# Fitting a minibinder to a putative pre-16S rRNA nuclease

A phenylalanine sits near the end of a helix in our target, a putative pre-16S rRNA nuclease from a Fusobacteriota bacterium. Its ring belongs to a hydrophobic patch with lysines along the edge, and a 65-residue minibinder lays two helices across this surface.

Target sequence: MSRVLGLDIGDVRIGVSMSDKLGIIASPLEVINRKKINSKDRIADIVKENDVEKIIYGLPISLDGSEKIQAKKVKKYIKELKKIINIEYEAVDERYSTVSADNMLNTFTKKDAMEKRKIVDKVAATIILQTYLDMNNKRRLQ

Starting binder: MSLLEITYRAKQRRYARMFARAKRRLDALDGDADPAVVDDLEDQMATAIVLAVTNEQRYKEAINQ

Structure prediction before any mutation:
């Protein structure tokens, strides 16, 4: 199995996660600050250095006001990324993963909303990727 | 209580302890702590959440069969 990369694409930061070589376990890799470096070049380096063969990215499925705008920004970013990284891409629903992270965090701690959102931001790309890996592996075993 | 539920609850307790340990270490750091050390502890907390979320997802799927 090849490594899979997970992306949580935001306006300021991009969360990056990566699978093991067996495609079973997702781990956080880094958070890219789009204001400080060229994020597309950094992702290209990660893909090349780690022999990544597929990119999974979060996309809002429910398209109300602000979510429609964010989805368009993500699609534009991915279209530009495809121009420099010629591998497989797949969109997944990001909202479910973020809600699951928030609910679980409420179980573990009573910290205020700001601290909880900070942790959720660090995990979102990893939950997106792990959820995909679990579903993909279930399909292969059937 | 089923073996599936016993195993599920044991894993969730392990992940909650993993989270709490990293949090205690983070809360104990001075305000001038090395950013790399802070980042590592936050990553440990994040990893515990990922493990707990995915364990819950797998458990819910297993009992839905």

That ring is the target's Phe108, and both binder helices touch it. The second helix also covers the target's Met104, Leu105 and Val123 and presents acidic side chains to its Lys118 and Lys122.

All structures and binding effects described here are computed predictions, with no laboratory measurement behind them. Each variant makes one swap in the binder and is compared with the working design, the best one so far.

## D43N

Asp43, on the binder's second helix, forms a salt bridge with the target's Lys122. With asparagine there, the binder is predicted to bind more tightly.

Asn43 hydrogen-bonds to the same lysine and also rests against the target's Pro28. A neutral amide probably tucks in beside the proline more easily than a carboxylate, which is costly to strip of water. D43N enters the working design.

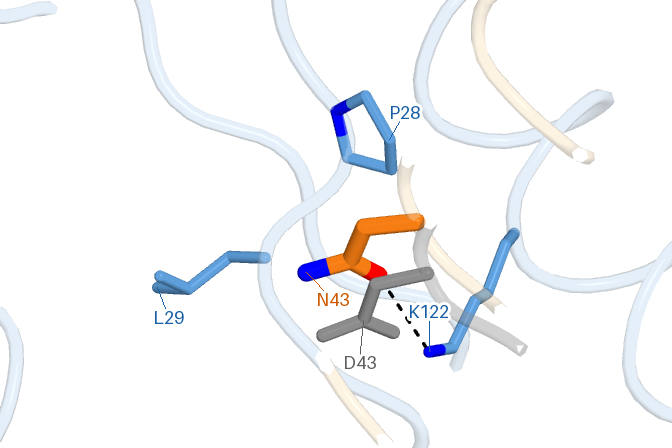
D43N beside the target's Pro28, Leu29 and Lys122, with the old side chain in gray, the new one in orange and target residues in blue. Dashes in these pictures mark polar contacts in a single prediction; the text follows the consensus of the predictions, so the two can differ.

## V50N

Further along that helix, Val50 touches the target's Val123, Thr126 and Ile127. Predicted affinity falls when it becomes asparagine.

Of those partners, Asn50 retains only Thr126. A polar amide seems a poor match for this largely hydrocarbon surface, so valine stays.

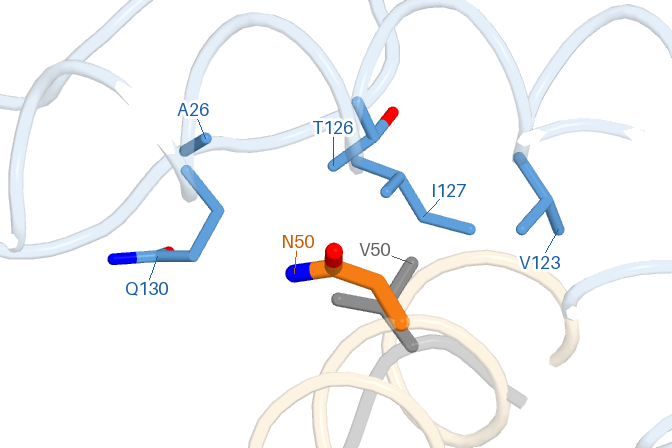
V50N among the target's Val123, Thr126 and Ile127.

## E56R

This swap reverses the charge of the binder's Glu56, which leans on the target's Met104. Predicted affinity is about the same.

Arg56 leans on Met104 too. The contact probably uses the carbon stem that both side chains share, leaving the charged tip with little to do. The working design keeps glutamate.

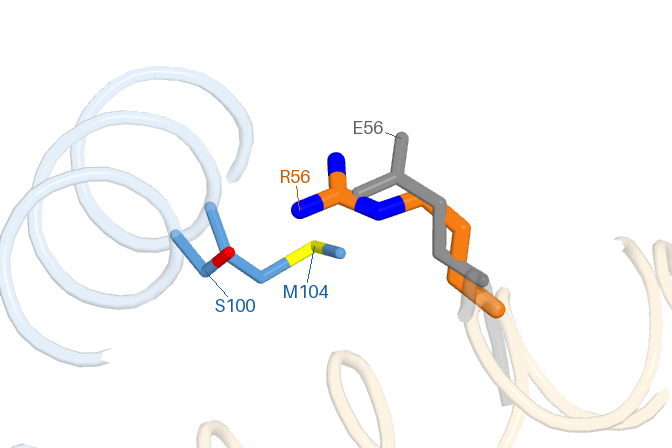
E56R near the target's Ser100 and Met104.

## Q12W

Gln12, on the binder's first helix, only grazes the target's Met104 and Phe108. A tryptophan here is expected to make little difference.

The large ring does reach the target's Thr107 and Phe108, while the binder's Lys23 parts from the target's Lys111. Extra contact at this edge apparently brings no net benefit, and the swap is set aside.

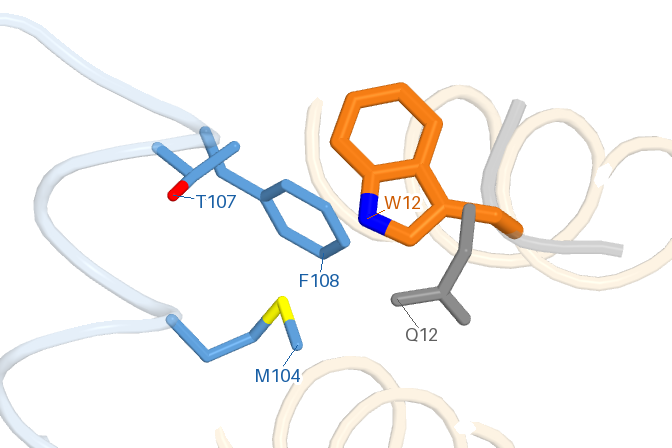
Q12W with the target's Met104, Thr107 and Phe108.

## D39T

Asp39, early in the binder's second helix, makes a salt bridge to the target's Lys122. Replacing it with threonine leaves predicted binding essentially unchanged.

Thr39 merely brushes the target's Leu29 and Lys122. The aspartate's bridge may be worth little, as is common for ion pairs exposed to water. With nothing gained, Asp39 remains for the next variant.

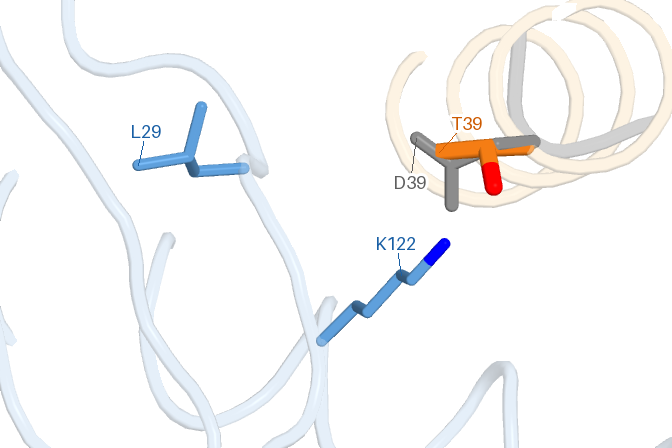
D39T near the target's Leu29 and Lys122.

## N43F

Here phenylalanine replaces the binder's Asn43, which touches the target's Pro28 and hydrogen-bonds to its Lys122. The variant is predicted to bind far more weakly.

No reliable bound arrangement emerges, so its contacts cannot be described. The ring cannot make the amide's hydrogen bond and is plausibly too large for the space. Asparagine is retained.

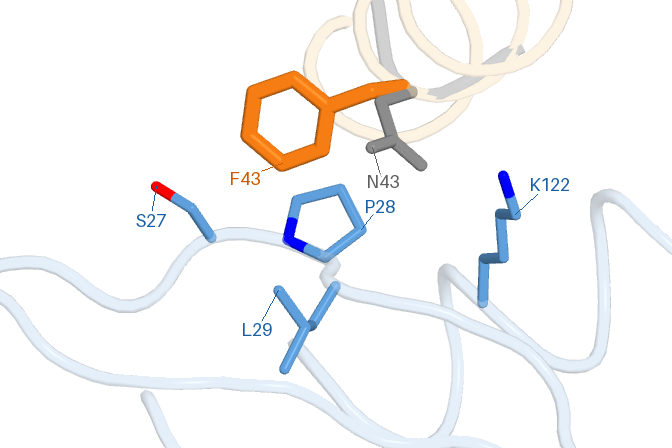
N43F laid onto the earlier design's pose, beside the target's Pro28, Leu29 and Lys122.

## E42I

The binder's Glu42 pairs with the target's Lys118 and lies against its Ile119. Swapping in isoleucine is expected to hurt.

Ile42 touches the target's Lys122 but cannot form a salt bridge, and neighboring Asn43 loses Pro28. New contacts elsewhere, including one from the binder's Phe19 to Ile119, do not make up the difference. An acid likely suits this lysine-rich edge better, and Glu42 stays.

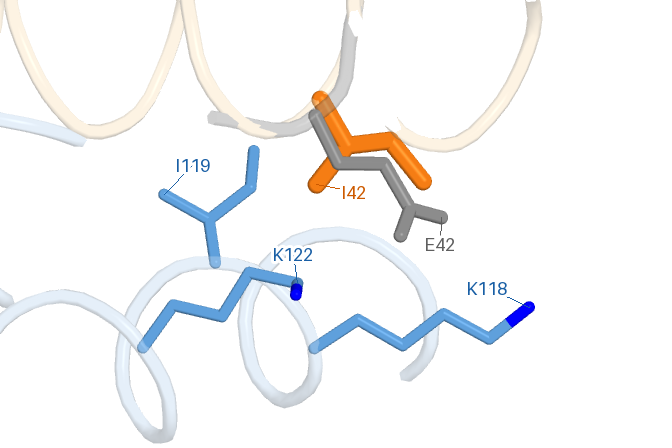
E42I facing the target's Lys118, Ile119 and Lys122.

## I49M

Ile49 sits at the center of the binder's footprint, against the target's Met104, Leu105, Phe108 and Val123. With methionine, predicted affinity holds roughly steady.

Met49 keeps those partners and adds the target's Ala101, while the binder's Glu56 slips off Met104. The patch seems to accept either hydrophobic shape. Isoleucine remains in the working design.

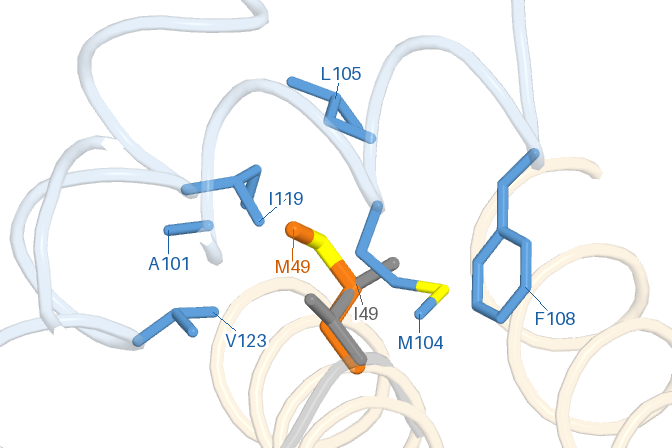
I49M surrounded by the target's Ala101, Met104, Leu105, Phe108 and Val123.

## L26F

Leu26, on the binder's first helix, has no lasting contact with the target. Changing it to phenylalanine is predicted to stabilize the complex.

Phe26 makes no lasting contact either, but other residues rearrange. The binder's Lys23 leaves the like-charged target residue Lys111 and, along with the binder's Met45, meets the target's Met114. Glu42 gives up its bridge to Lys118. The ring may act indirectly by adjusting how the binder's helices sit together, though the contacts do not establish this. L26F is carried forward.

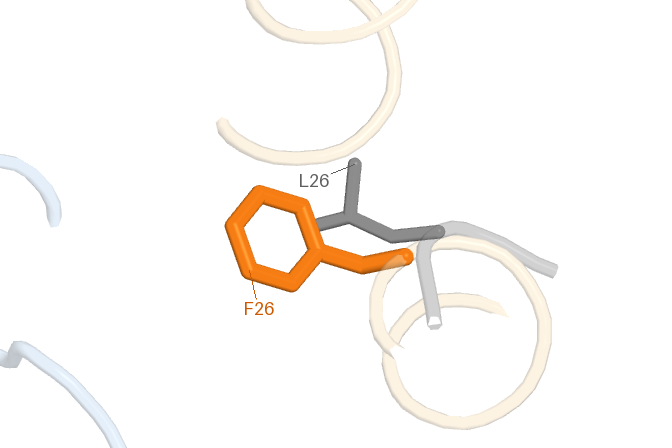
L26F, with no target residue close enough to be drawn.

## D39E

Back at the binder's Asp39 and its salt bridge to the target's Lys122, this swap lengthens the side chain by one carbon. Predicted affinity rises.

Glu39 preserves the bridge and also touches the target's Glu30. Since threonine did about as well as aspartate, charge alone is an unlikely explanation. The longer reach may allow a better-placed ion pair. D39E joins the working design.

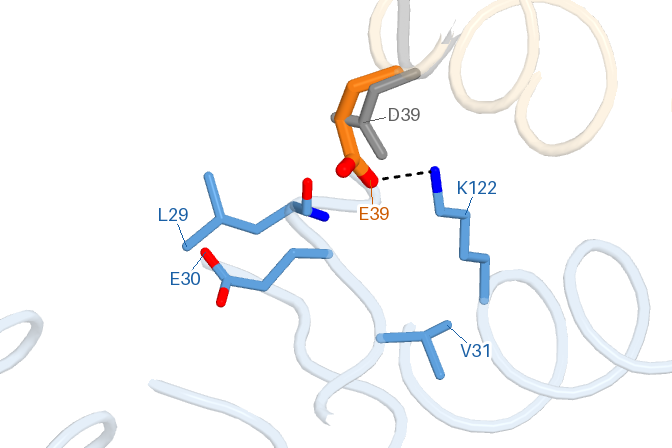
D39E with the target's Leu29, Glu30, Val31 and Lys122.

## A52L

The binder's small Ala52 nestles against the target's Met104 and Phe108. Leucine in its place is predicted to destabilize the complex.

Leu52 touches the same residues, but the binder's Tyr15 loses Phe108, Glu56 loses Met104 and Glu39 loses Glu30. The added bulk probably acts as a wedge where the surfaces already meet closely. Alanine stays.

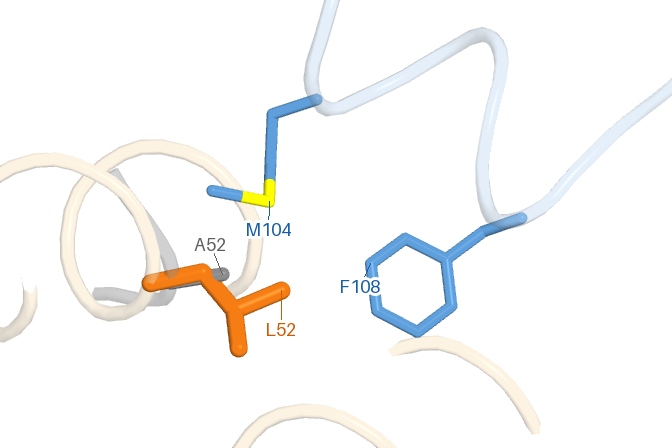
A52L against the target's Met104 and Phe108.

## F19L

Phe19 reaches from the binder's first helix to the target's Leu105, Phe108 and Thr109. Trimming it to leucine has no clear effect on predicted affinity.

The binder does shift, however. Leu19 now meets the target's Met104, and the binder's Tyr15, Ala16 and Ile49 all lose Phe108. Its Lys23 takes up contact with that ring and forms a salt bridge to the target's Asp112. These gains may offset the losses, so similar predicted affinities can hide different interfaces. Phe19 is kept.

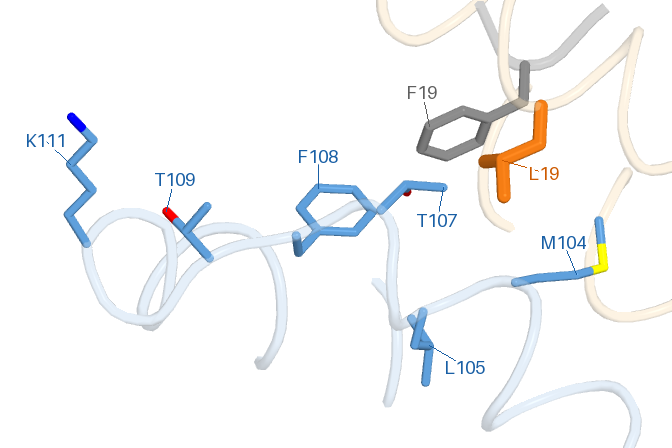
F19L near the target's Met104, Leu105, Phe108 and Thr109.

## Q57R

Gln57, late in the binder's second helix, has no consistent partner on the target. With arginine, predicted affinity is higher.

Arg57 forms a salt bridge with the target's Glu94 and a hydrogen bond to its Ser100. Length and positive charge likely let it engage polar groups that glutamine leaves unused. At neighboring position 56, arginine found no such partners. Q57R becomes part of the working design.

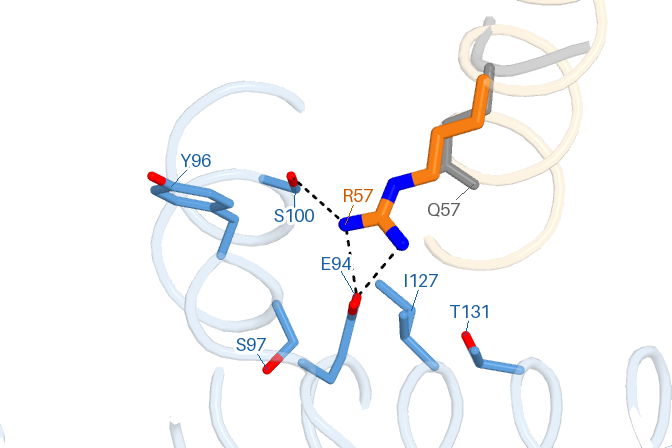
Q57R with the target's Glu94, Tyr96, Ser97 and Ser100.

## A52G

Glycine removes the methyl group with which the binder's Ala52 touches the target's Met104 and Phe108. The variant is predicted to bind more weakly.

Gly52 hardly reaches either residue, and glycine also tends to loosen helices. Together with the leucine result, this suggests a gap that is about one methyl group deep. The working design keeps alanine.

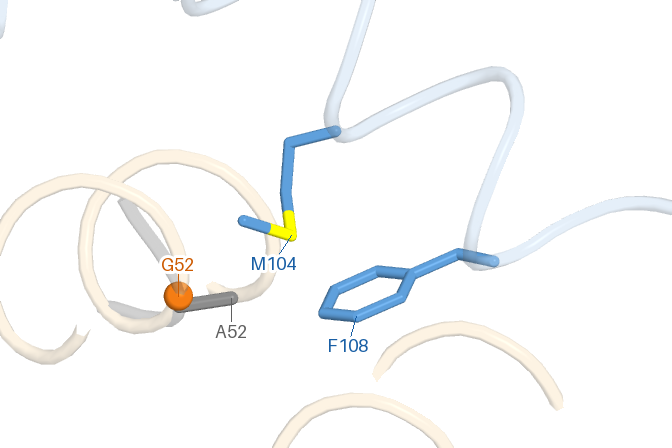
A52G opposite the target's Met104 and Phe108.

## N43D

In the current working design, Asn43 hydrogen-bonds to the backbone of the target's Pro28 and Leu29 as well as to Lys122. This swap restores the original aspartate, and predicted affinity falls sharply.

Asp43 keeps only a salt bridge to Lys122. The binder's Glu42 also loses Ile119 and its own bridge to Lys122, and Lys23 loses Met114. An amide can donate hydrogen bonds to backbone oxygens, which a charged carboxylate cannot, and that probably explains much of the difference. Crowding another acid beside Glu39 and Glu42 may add to the cost. Asn43 stays.

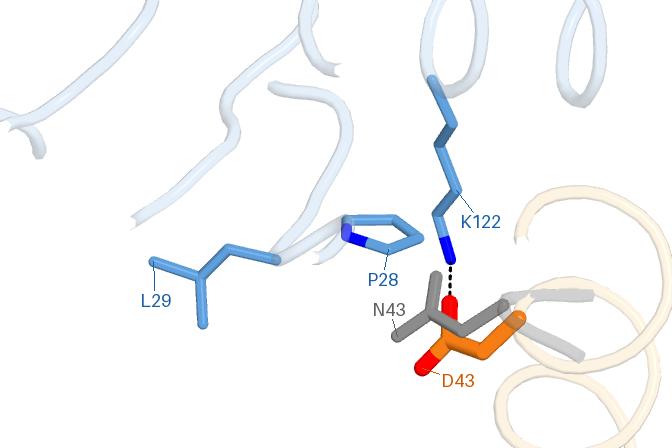
N43D beside the target's Pro28, Leu29 and Lys122.

## K23T

Lys23, on the binder's first helix, now lies along the target's loop residues Thr109 and Met114. Predicted affinity is lower with threonine.

Thr23 loses both and only skims the target's Lys111. Further away, the binder's Asn43 loses its hydrogen bond to the Pro28 backbone, and Arg57 trades Ser100 for Thr131. Lysine's long carbon stem likely reaches a surface that threonine cannot, so lysine is retained.

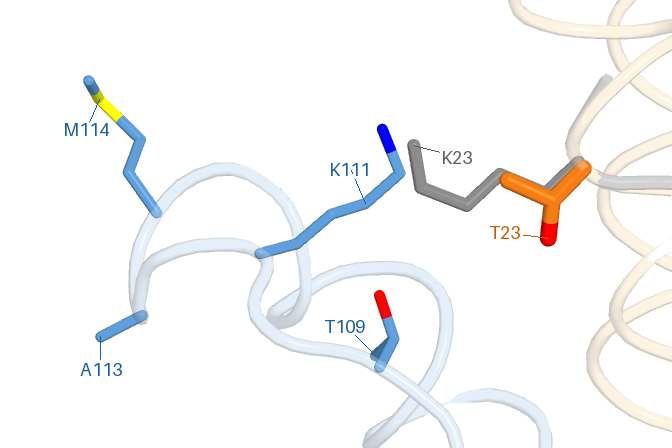
K23T near the target's Thr109, Lys111, Ala113 and Met114.

## The final design

The best design overall carries L26F, D39E, D43N and Q57R. It is predicted to bind much more tightly than the starting binder, and its interface is modelled with confidence.

Final binder: MSLLEITYRAKQRRYARMFARAKRRFDALDGDADPAVVEDLENQMATAIVLAVTNERRYKEAINQ

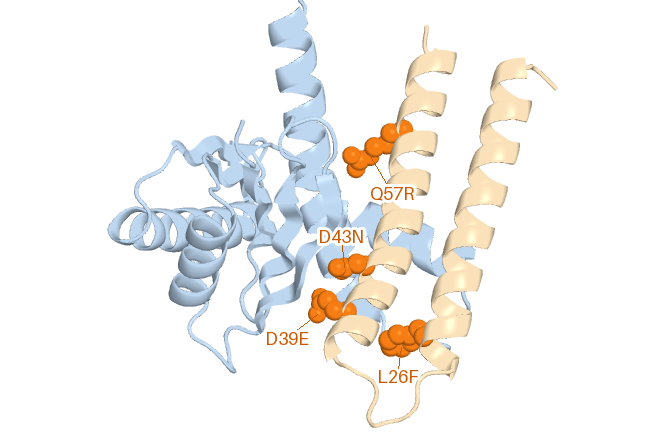
The whole final complex, with the target in pale blue, the binder in pale orange and the side chains that differ from the start as orange spheres.

## What this target wants

The predictions favor a close-fitting hydrophobic center. The binder's Tyr15, Ala16, Phe19, Ile49 and Ala52 gather around the target's Phe108, while Val50 and Val53 extend the patch toward its Val123 and Ile127. Position 49 accepts isoleucine or methionine, and position 19 tolerates leucine with a shifted pose. Position 52 does best with alanine, and position 50 prefers valine to a polar amide.

Around that center, the predictions favor polar side chains matched to their partners. Asparagine at binder position 43 matters most, bonding to the target's Pro28 and Leu29 backbone and to Lys122. Glutamates at 39 and 42 suit the target's Lys122 and Lys118, while arginine at 57 reaches its Glu94 and Ser100. A long lysine at 23 meets Met114, and phenylalanine at 26 appears to help indirectly.

The swaps to avoid, on these predictions, are aspartate or a large ring at 43, asparagine at 50, leucine or glycine at 52, isoleucine at 42 and threonine at 23. Tryptophan at 12 and a charge reversal at 56 are expected to gain little.